The helical face of this MerR family transcriptional regulator from Desulfovibrionaceae sets acidic and basic side chains close together, with leucines among them. A binder has to cover the hydrophobic surface while giving any charge it buries a partner in place of water.

Target sequence: MDMEKRAEAQPPSSSKRLVIAQVIEMTGLEETTVLELISLEWVSPVTTGDGHYLFETRDLYRLNKLSRLCKDLDITPTGGSIIVDLLDRVEKLEARIEEMRKLI

Starting nanobody, numbered sequentially along its chain: DVQLVESGGGLVQAGGSLRLSCAASGFIFSLYDMYWGRQAPGKGREWVSGISLLGLSTAYAKSVKGRFTISRDNAKNTLYLQMNNLKPEDTALYYCARDSYADDGRTYWGQGTQVTVSS

This is the structural model for those sequences.
Amino acid sequence: MDMEKRAEAQPPSSSKRLVIAQVIEMTGLEETTVLELISLEWVSPVTTGDGHYLFETRDLYRLNKLSRLCKDLDITPTGGSIIVDLLDRVEKLEARIEEMRKLI
Amino acid sequence: DVQLVESGGGLVQAGGSLRLSCAASGFIFSLYDMYWGRQAPGKGREWVSGISLLGLSTAYAKSVKGRFTISRDNAKNTLYLQMNNLKPEDTALYYCARDSYADDGRTYWGQGTQVTVSS
């Protein structure tokens, strides 16, 4: 998905490691929201030896999708995170159905 | 099977307008952010414009802002790009693309529609 990663909130400057301040700036999410999502294991950044979080580019893409969805639907990030997980599952099930059609 | 079919391209003189369409099928269109990209001959792919799933947020590359307008009609499963005040440097193959939520997701894009702007 390299074009989508380049085109929206994640330009081709794709840093592999981002600190939480950068994530907040780039997504517009509150720090407390990001920390809550970590505690819920919705995103799983690497923890440094001194307790700081390092996020990957994939985490930023996922958080940006959450932020945009919450703005469009006017919902809280908690509700939005559930919806993103459901949409992920729908997308995977649709792919699985297409594979099954090839077996008929 | 995700399908994205672009249309509306053609030859146009500089200063002219074109409206591109992208017909989507094989997925629930209203659940996905969508975008337009383009590729000029001998150049890399360039992101042009994006629109959120309900159409409430849009974004544009600096080179097209003010001249191009992205829109979507979720009832018709169609993405649009209105291109005004076209310039020769807008000459490219234009394609629509669907965002992905899956962690192993793939970018789906269409075959594209050619836009050629003569001076």
């Amino acid at each position: 998905m390299d074009m989508e990663k380049r085109a929206e909130a994640q330009p081709p400057s794709s840093s592999k490691r981002l600190v939480i301040a950068q994530v907040i700036e780039m997504t517009g999410l509150e720090e407390t929201t990001v920390l809550e999502l970590i505690s819920l294991e919705w995103v799983s950044p690497v923890t440094t030896g001194d307790g700081h979080y390092l996020f990957e580019t994939r985490d930023l893409y996922r958080l940006n999708k959450l932020s945009r969805l919450c703005k469009d639907l006017d919902i809280t990030p908690t509700g939005g995170s559930i919806i993103v997980d459901l949409l992920d599952r729908v997308e995977k099930l649709e792919a699985r159905i297409e594979e099954m059609r090839k077996l008929i | 099977d995700v399908q994205l079919v672009e249309s509306g391209g053609g030859l146009v003189q500089a200063g002219g307008s074109l409206r591109l369409s992208c017909a989507a099928s094989g997925f629930i269109f209203s659940l996905y952010d969508m975008y337009w990209g383009r590729q000029a001959p001998g150049k890399g792919r360039e992101w042009v414009s994006g629109i959120s799933l309900l159409g409430l947020s849009t974004a544009y590359a600096k080179s097209v802002k003010g001249r191009f307008t992205i829109s979507r009609d979720n009832a018709k499963n169609t993405l649009y790009l209105q291109m005004n005040n076209l310039k020769p440097e807008d000459t490219a193959l234009y394609y629509c693309a669907r965002d992905s939520y899956a962690d192993d997701g793939r970018t789906y894009w269409g075959q594209g529609t050619q836009v050629t702007v003569s001076s």

All structures and outcomes here are computed by structure prediction, and none is measured in an experiment. Each design is compared with the template, the best sequence up to that point.

The first design combines S52K in CDR2 with R98H in CDR3. In the starting nanobody, S52 hydrogen-bonds to target D72, and R98 forms a salt bridge with target E91. The design ranks worse and cannot be placed reliably on the target. A mostly neutral histidine is probably a poor partner for E91, though the lysine may contribute.

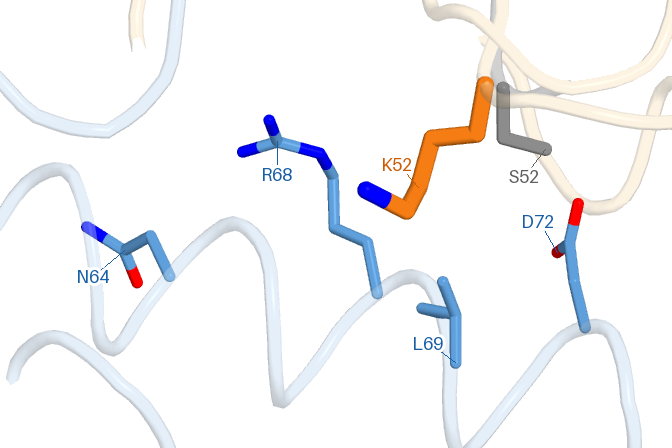
S52K laid onto the earlier pose near target R68 and D72, with the old side chain gray, the new one orange and target residues blue. Each close-up shows one of several predicted models, with close polar atoms joined by dashes; only those that persist from model to model count as bonds in the text.

D104P replaces a CDR3 aspartate that only grazes target K92. The substitution is predicted to be beneficial and enters the template. The nanobody shifts, proline rests against target Y61, and binder L31 and L53 gain contacts with target V90 and L87, respectively. Proline may help by stiffening the loop and offering the aromatic ring a nonpolar surface.

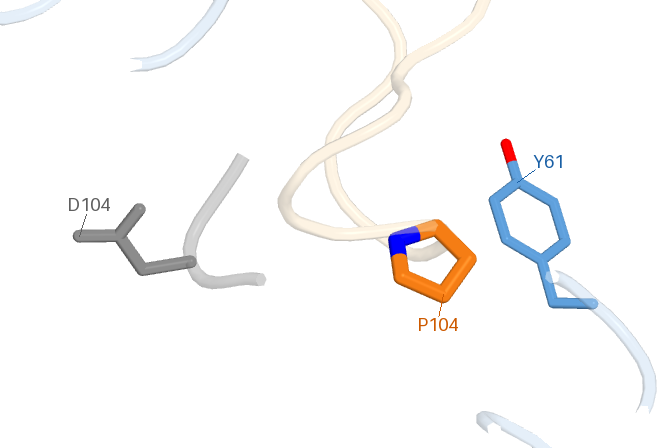
D104P beside target Y61, with the old binder laid onto the new pose.

I28L changes a CDR1 residue whose backbone hydrogen-bonds to target E94, while I51W changes a CDR2 residue that brushes target M3. The pair ranks lower. Leucine keeps the bond and adds packing against E94, but tryptophan finds no lasting partner, and binder L31 loses target V90. The bulky ring may disturb the loops.

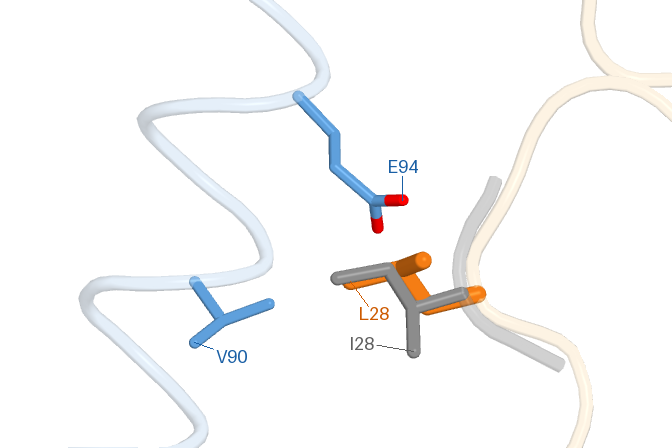
I28L with target V90 and E94.

S52R comes with D103E. The serine lies against target R68 and bonds to D72, whereas the CDR3 aspartate has no consistent contact. This design ranks far better and becomes the template. Arginine packs against R68 despite their like charges, and E103 stays free. In the shifted pose, binder I28, L56 and P104 gain packing with target E94, L73 and R58, while binder D33 loses its salt bridge to R68. The local contacts do not explain so large a gain, which may come from the repositioning.

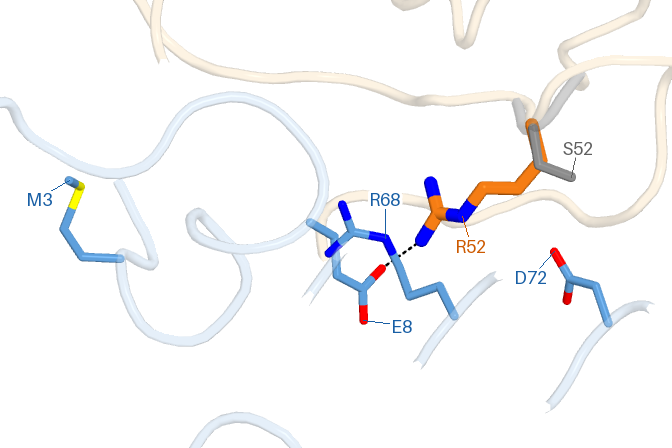
S52R among target M3, E8, R68 and D72.

R52G removes that arginine from beside target R68, and D99E lengthens the CDR3 acid paired with target K65. The result is predicted to bind much more weakly. Although E99 bridges both K65 and R68, the nanobody moves, and its I28 and Y32 lose their packing against target E94. The added salt bridges apparently cannot make up for this.

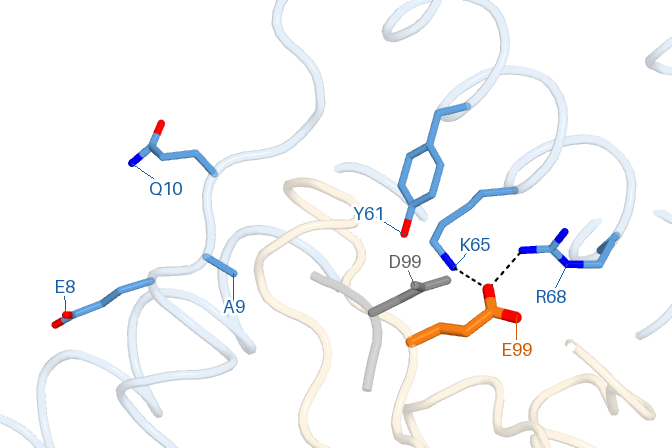
D99E with target Y61, K65 and R68.

In CDR1, L31Y and Y32R replace a leucine touching target L87 and a tyrosine lying across target E91 and E94. The design ranks far lower, with no dependable pose. Crowding at L87 or loss of the ring at binder position 32 could be responsible.

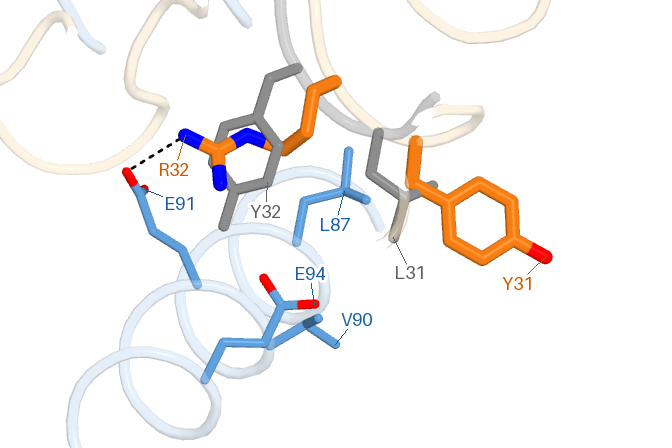
L31Y and Y32R with target L87, V90, E91 and E94.

R52S exchanges the arginine against target R68 for the original serine, and G105P replaces a CDR3 glycine that skims target Q10 and Y61. Together they are predicted to destabilize the complex. Serine regains its bond to target D72, but proline makes no lasting contact, and binder I28 and L53 lose packing. Either the reversion or a constrained CDR3 backbone could cause the shift.

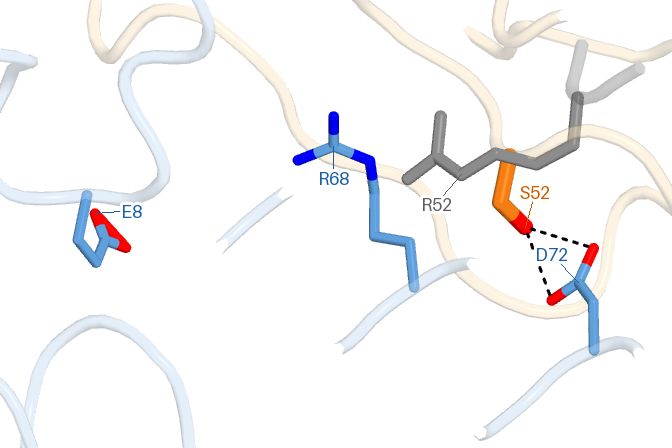
R52S with target E8, R68 and D72.

R52K, again beside target R68, is paired with Y101H. This CDR3 tyrosine sits against target K65, L87 and D88, with its backbone bonded to E91. The design ranks far worse. Lysine reaches target E4, but histidine keeps only L87 and the backbone bond, and neighboring binder A102 loses its hold on target E91 and K92. The smaller ring may support the loop less well.

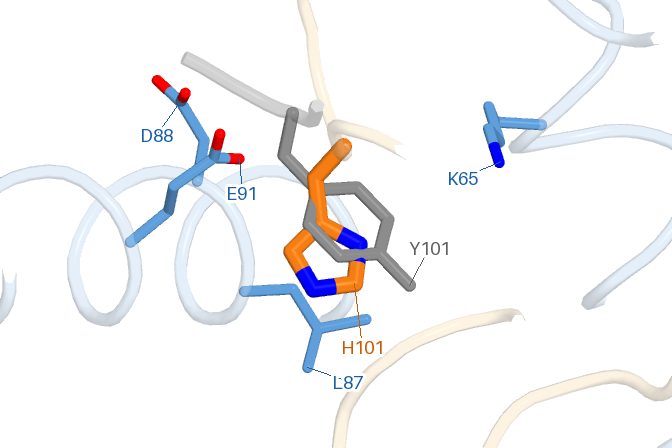
Y101H with target K65, L87, D88 and E91.

Y35E alters a CDR1 residue in marginal contact with target A9, and S100D alters the CDR3 serine hydrogen-bonded to target E91. The combination is predicted to be strongly deleterious and yields no reliable placement. A carboxylate in place of the serine hydroxyl would plausibly repel E91.

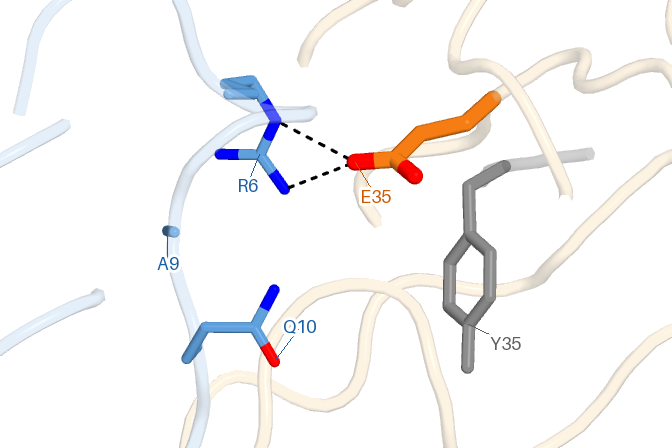
Y35E with target R6, A9 and Q10.

R52Y and Y101R swap the side chains facing target R68 and the target's K65, L87 and D88 patch. Predicted binding is much weaker. Y52 still lies against R68, and R101 forms salt bridges with D88 and E91. However, it also brings positive charge close to K65, which loses its bridge to binder D99, and this may outweigh the new pairs.

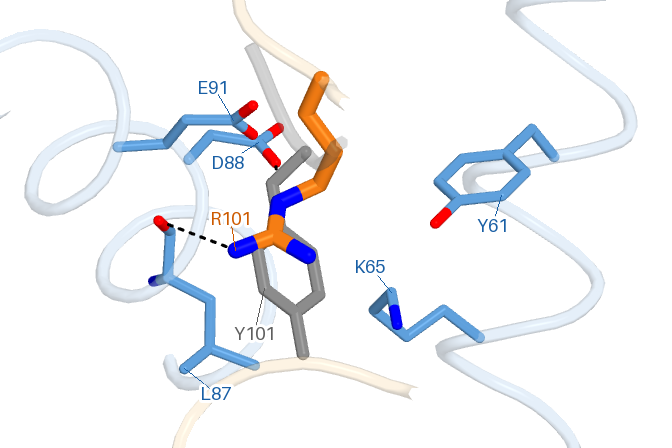
Y101R with target Y61, K65, L87, D88 and E91.

L53Y in CDR2 and Y101K both change residues that touch target L87. This design ranks far lower, and its pose is uncertain. Disrupted hydrophobic cover over L87 is a possible cause.

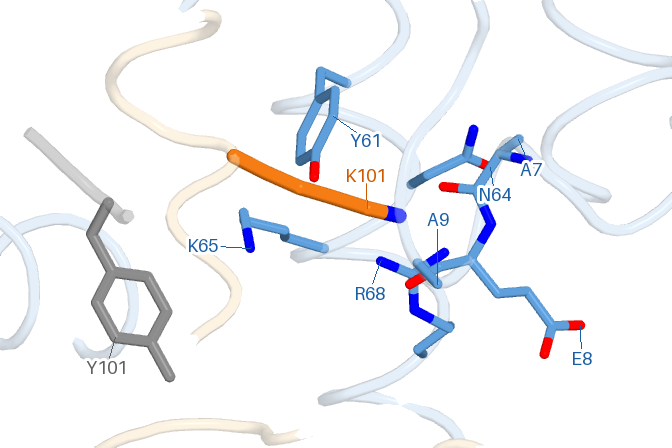
Y101K laid onto the earlier pose, with target Y61, N64, K65 and R68.

R98D reverses the charge paired with target E91, while Y101E replaces the ring against target K65, L87 and D88. The pair is predicted to destabilize the complex greatly, and no trustworthy pose emerges. Both new acids would face target carboxylates, so repulsion is likely.

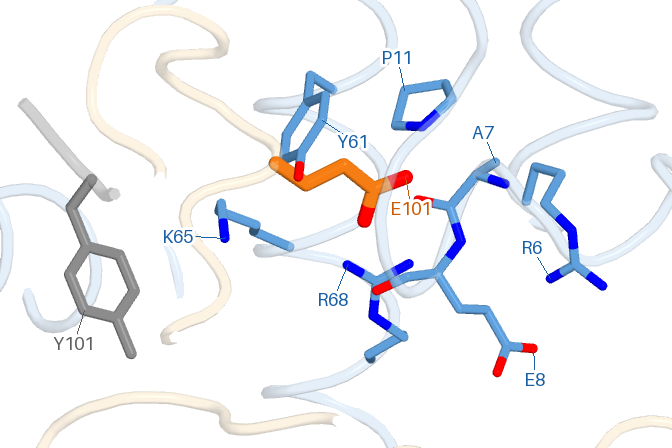
Y101E laid onto the earlier pose, with target R6, Y61, K65 and R68.

R52A trims the arginine beside target R68, and R106K changes a CDR3 residue with no regular target contact. The design ranks higher, and both substitutions join the template. Alanine makes only glancing contacts and K106 remains free, but in the adjusted pose binder D33 recovers its salt bridge to R68 and, with framework W47, packs against target M3. Relief of crowding and repulsion near R68 is plausible. Small size alone is no guarantee, since glycine and serine here, with other accompanying substitutions, rank lower than arginine.

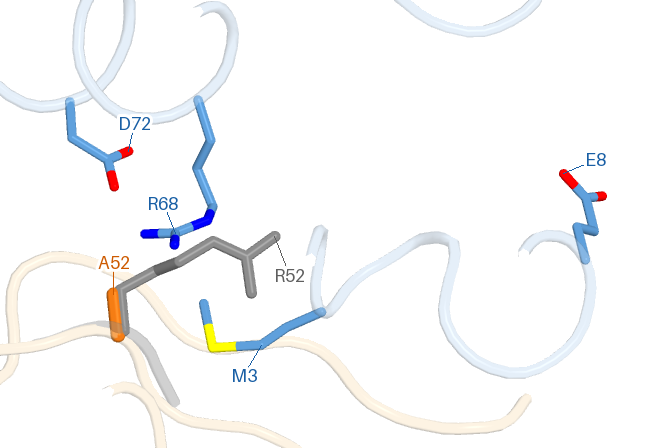
R52A with target M3, E8, R68 and D72.

F27I in CDR1 and G50N in CDR2 replace residues that scarcely reach target E94 and M3, respectively. The pair is predicted to be neutral, so the template stays. Isoleucine packs against E94 and asparagine just reaches target R68, while gains and losses elsewhere seem to cancel.

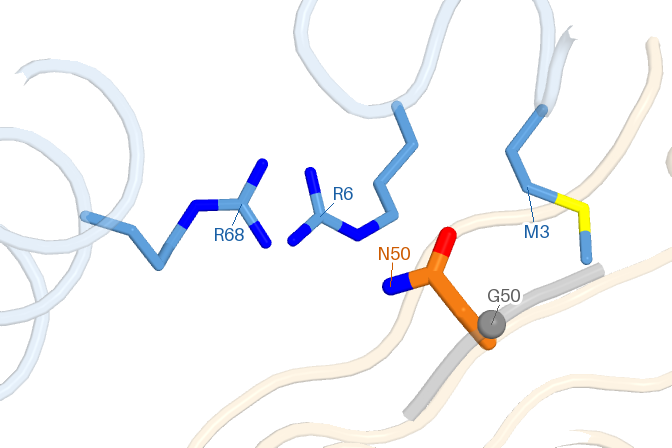
G50N with target M3, R6 and R68.

G50D changes the same glycine near target M3, and Y101R again replaces the ring against target K65, L87 and D88. The design ranks far worse. D50 pairs with target R68 and R101 with D88, but the arginine again sits near K65, and binder D33 and W47 lose M3. The recurrence suggests that arginine suits this mixed patch poorly.

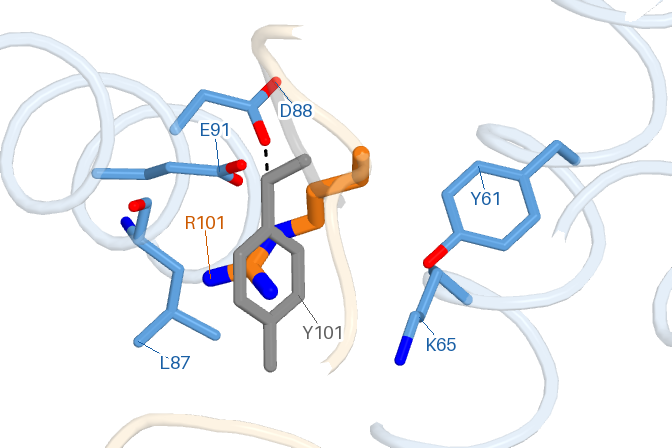
Y101R among target Y61, K65, L87, D88 and E91.

Y32T, made alone, replaces the tyrosine that covers target E91 and E94 and hydrogen-bonds to the latter. It is predicted to bind far more weakly. Threonine holds no steady contact, probably because it is too short to reach the glutamates. Here the loss can be assigned to a single side chain.

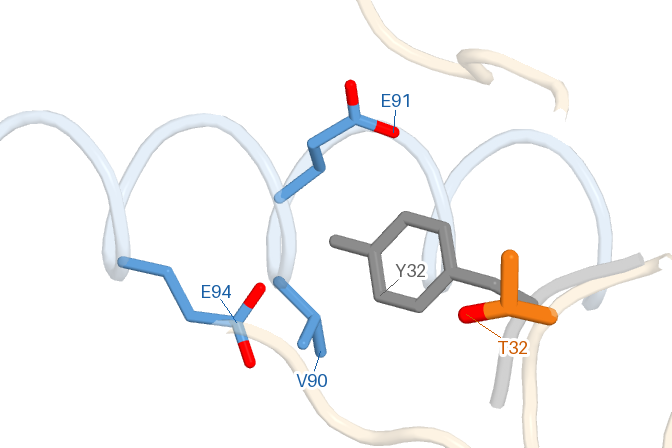
Y32T with target V90, E91 and E94.

D99I removes the acid bridging target R6 and K65, and A102D changes the CDR3 alanine nestled against target E91 and K92. The design ranks far lower. D102 forms salt bridges with target R58 and K92, but I99 hardly meets the target, and binder P104 loses target R62. Taking a partner away from R6 and K65 may be the main cost.

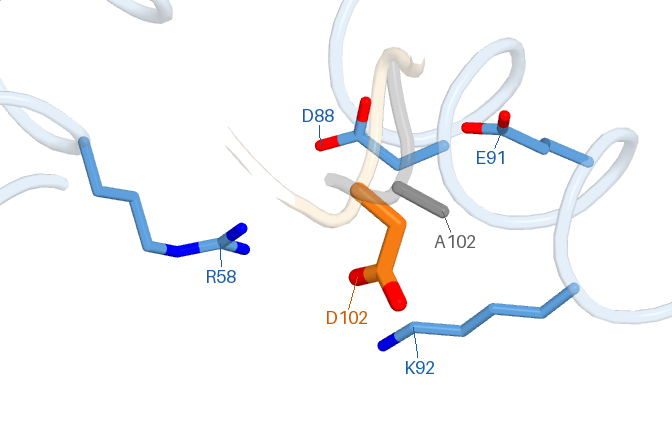
A102D with target R58, D88, E91 and K92.

The best design overall carries S52A, D103E, D104P and R106K. It ranks far better than the start, and its interface is predicted with confidence.

Final sequence: DVQLVESGGGLVQAGGSLRLSCAASGFIFSLYDMYWGRQAPGKGREWVSGIALLGLSTAYAKSVKGRFTISRDNAKNTLYLQMNNLKPEDTALYYCARDSYAEPGKTYWGQGTQVTVSS

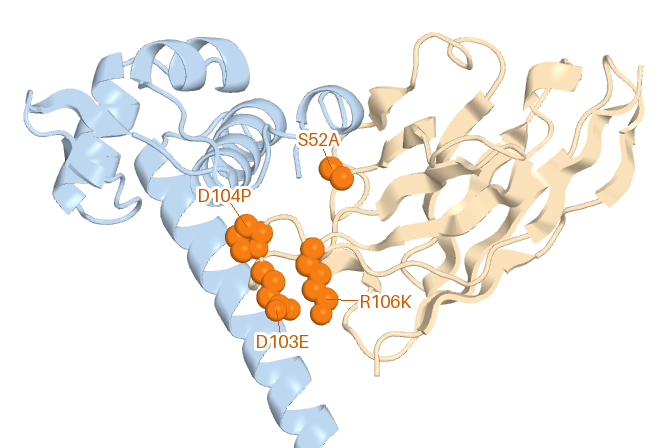
The final complex, with the target pale blue, the binder pale orange and side chains that differ from the start as orange spheres.

The predictions favor a binder with tyrosine at position 32, across target E91 and E94, and proline at 104, which ends up against target R58 and R62. Single substitutions support both choices. Paired substitutions give less direct support for tyrosine at 101, where every design with histidine, arginine, lysine or glutamate ranks far worse, and for leucines at 31 and 53 over target L87. They also favor keeping binder R98 and S100 as partners for target E91, a compact A102 beside them, and binder D99 facing target R6 and K65. At position 52, the best design has alanine, with binder D33 pairing with target R68.

The changes to avoid, on these predictions, are acids facing target D88 and E91, charged replacements for either key tyrosine, and new salt bridges that come at the expense of existing packing.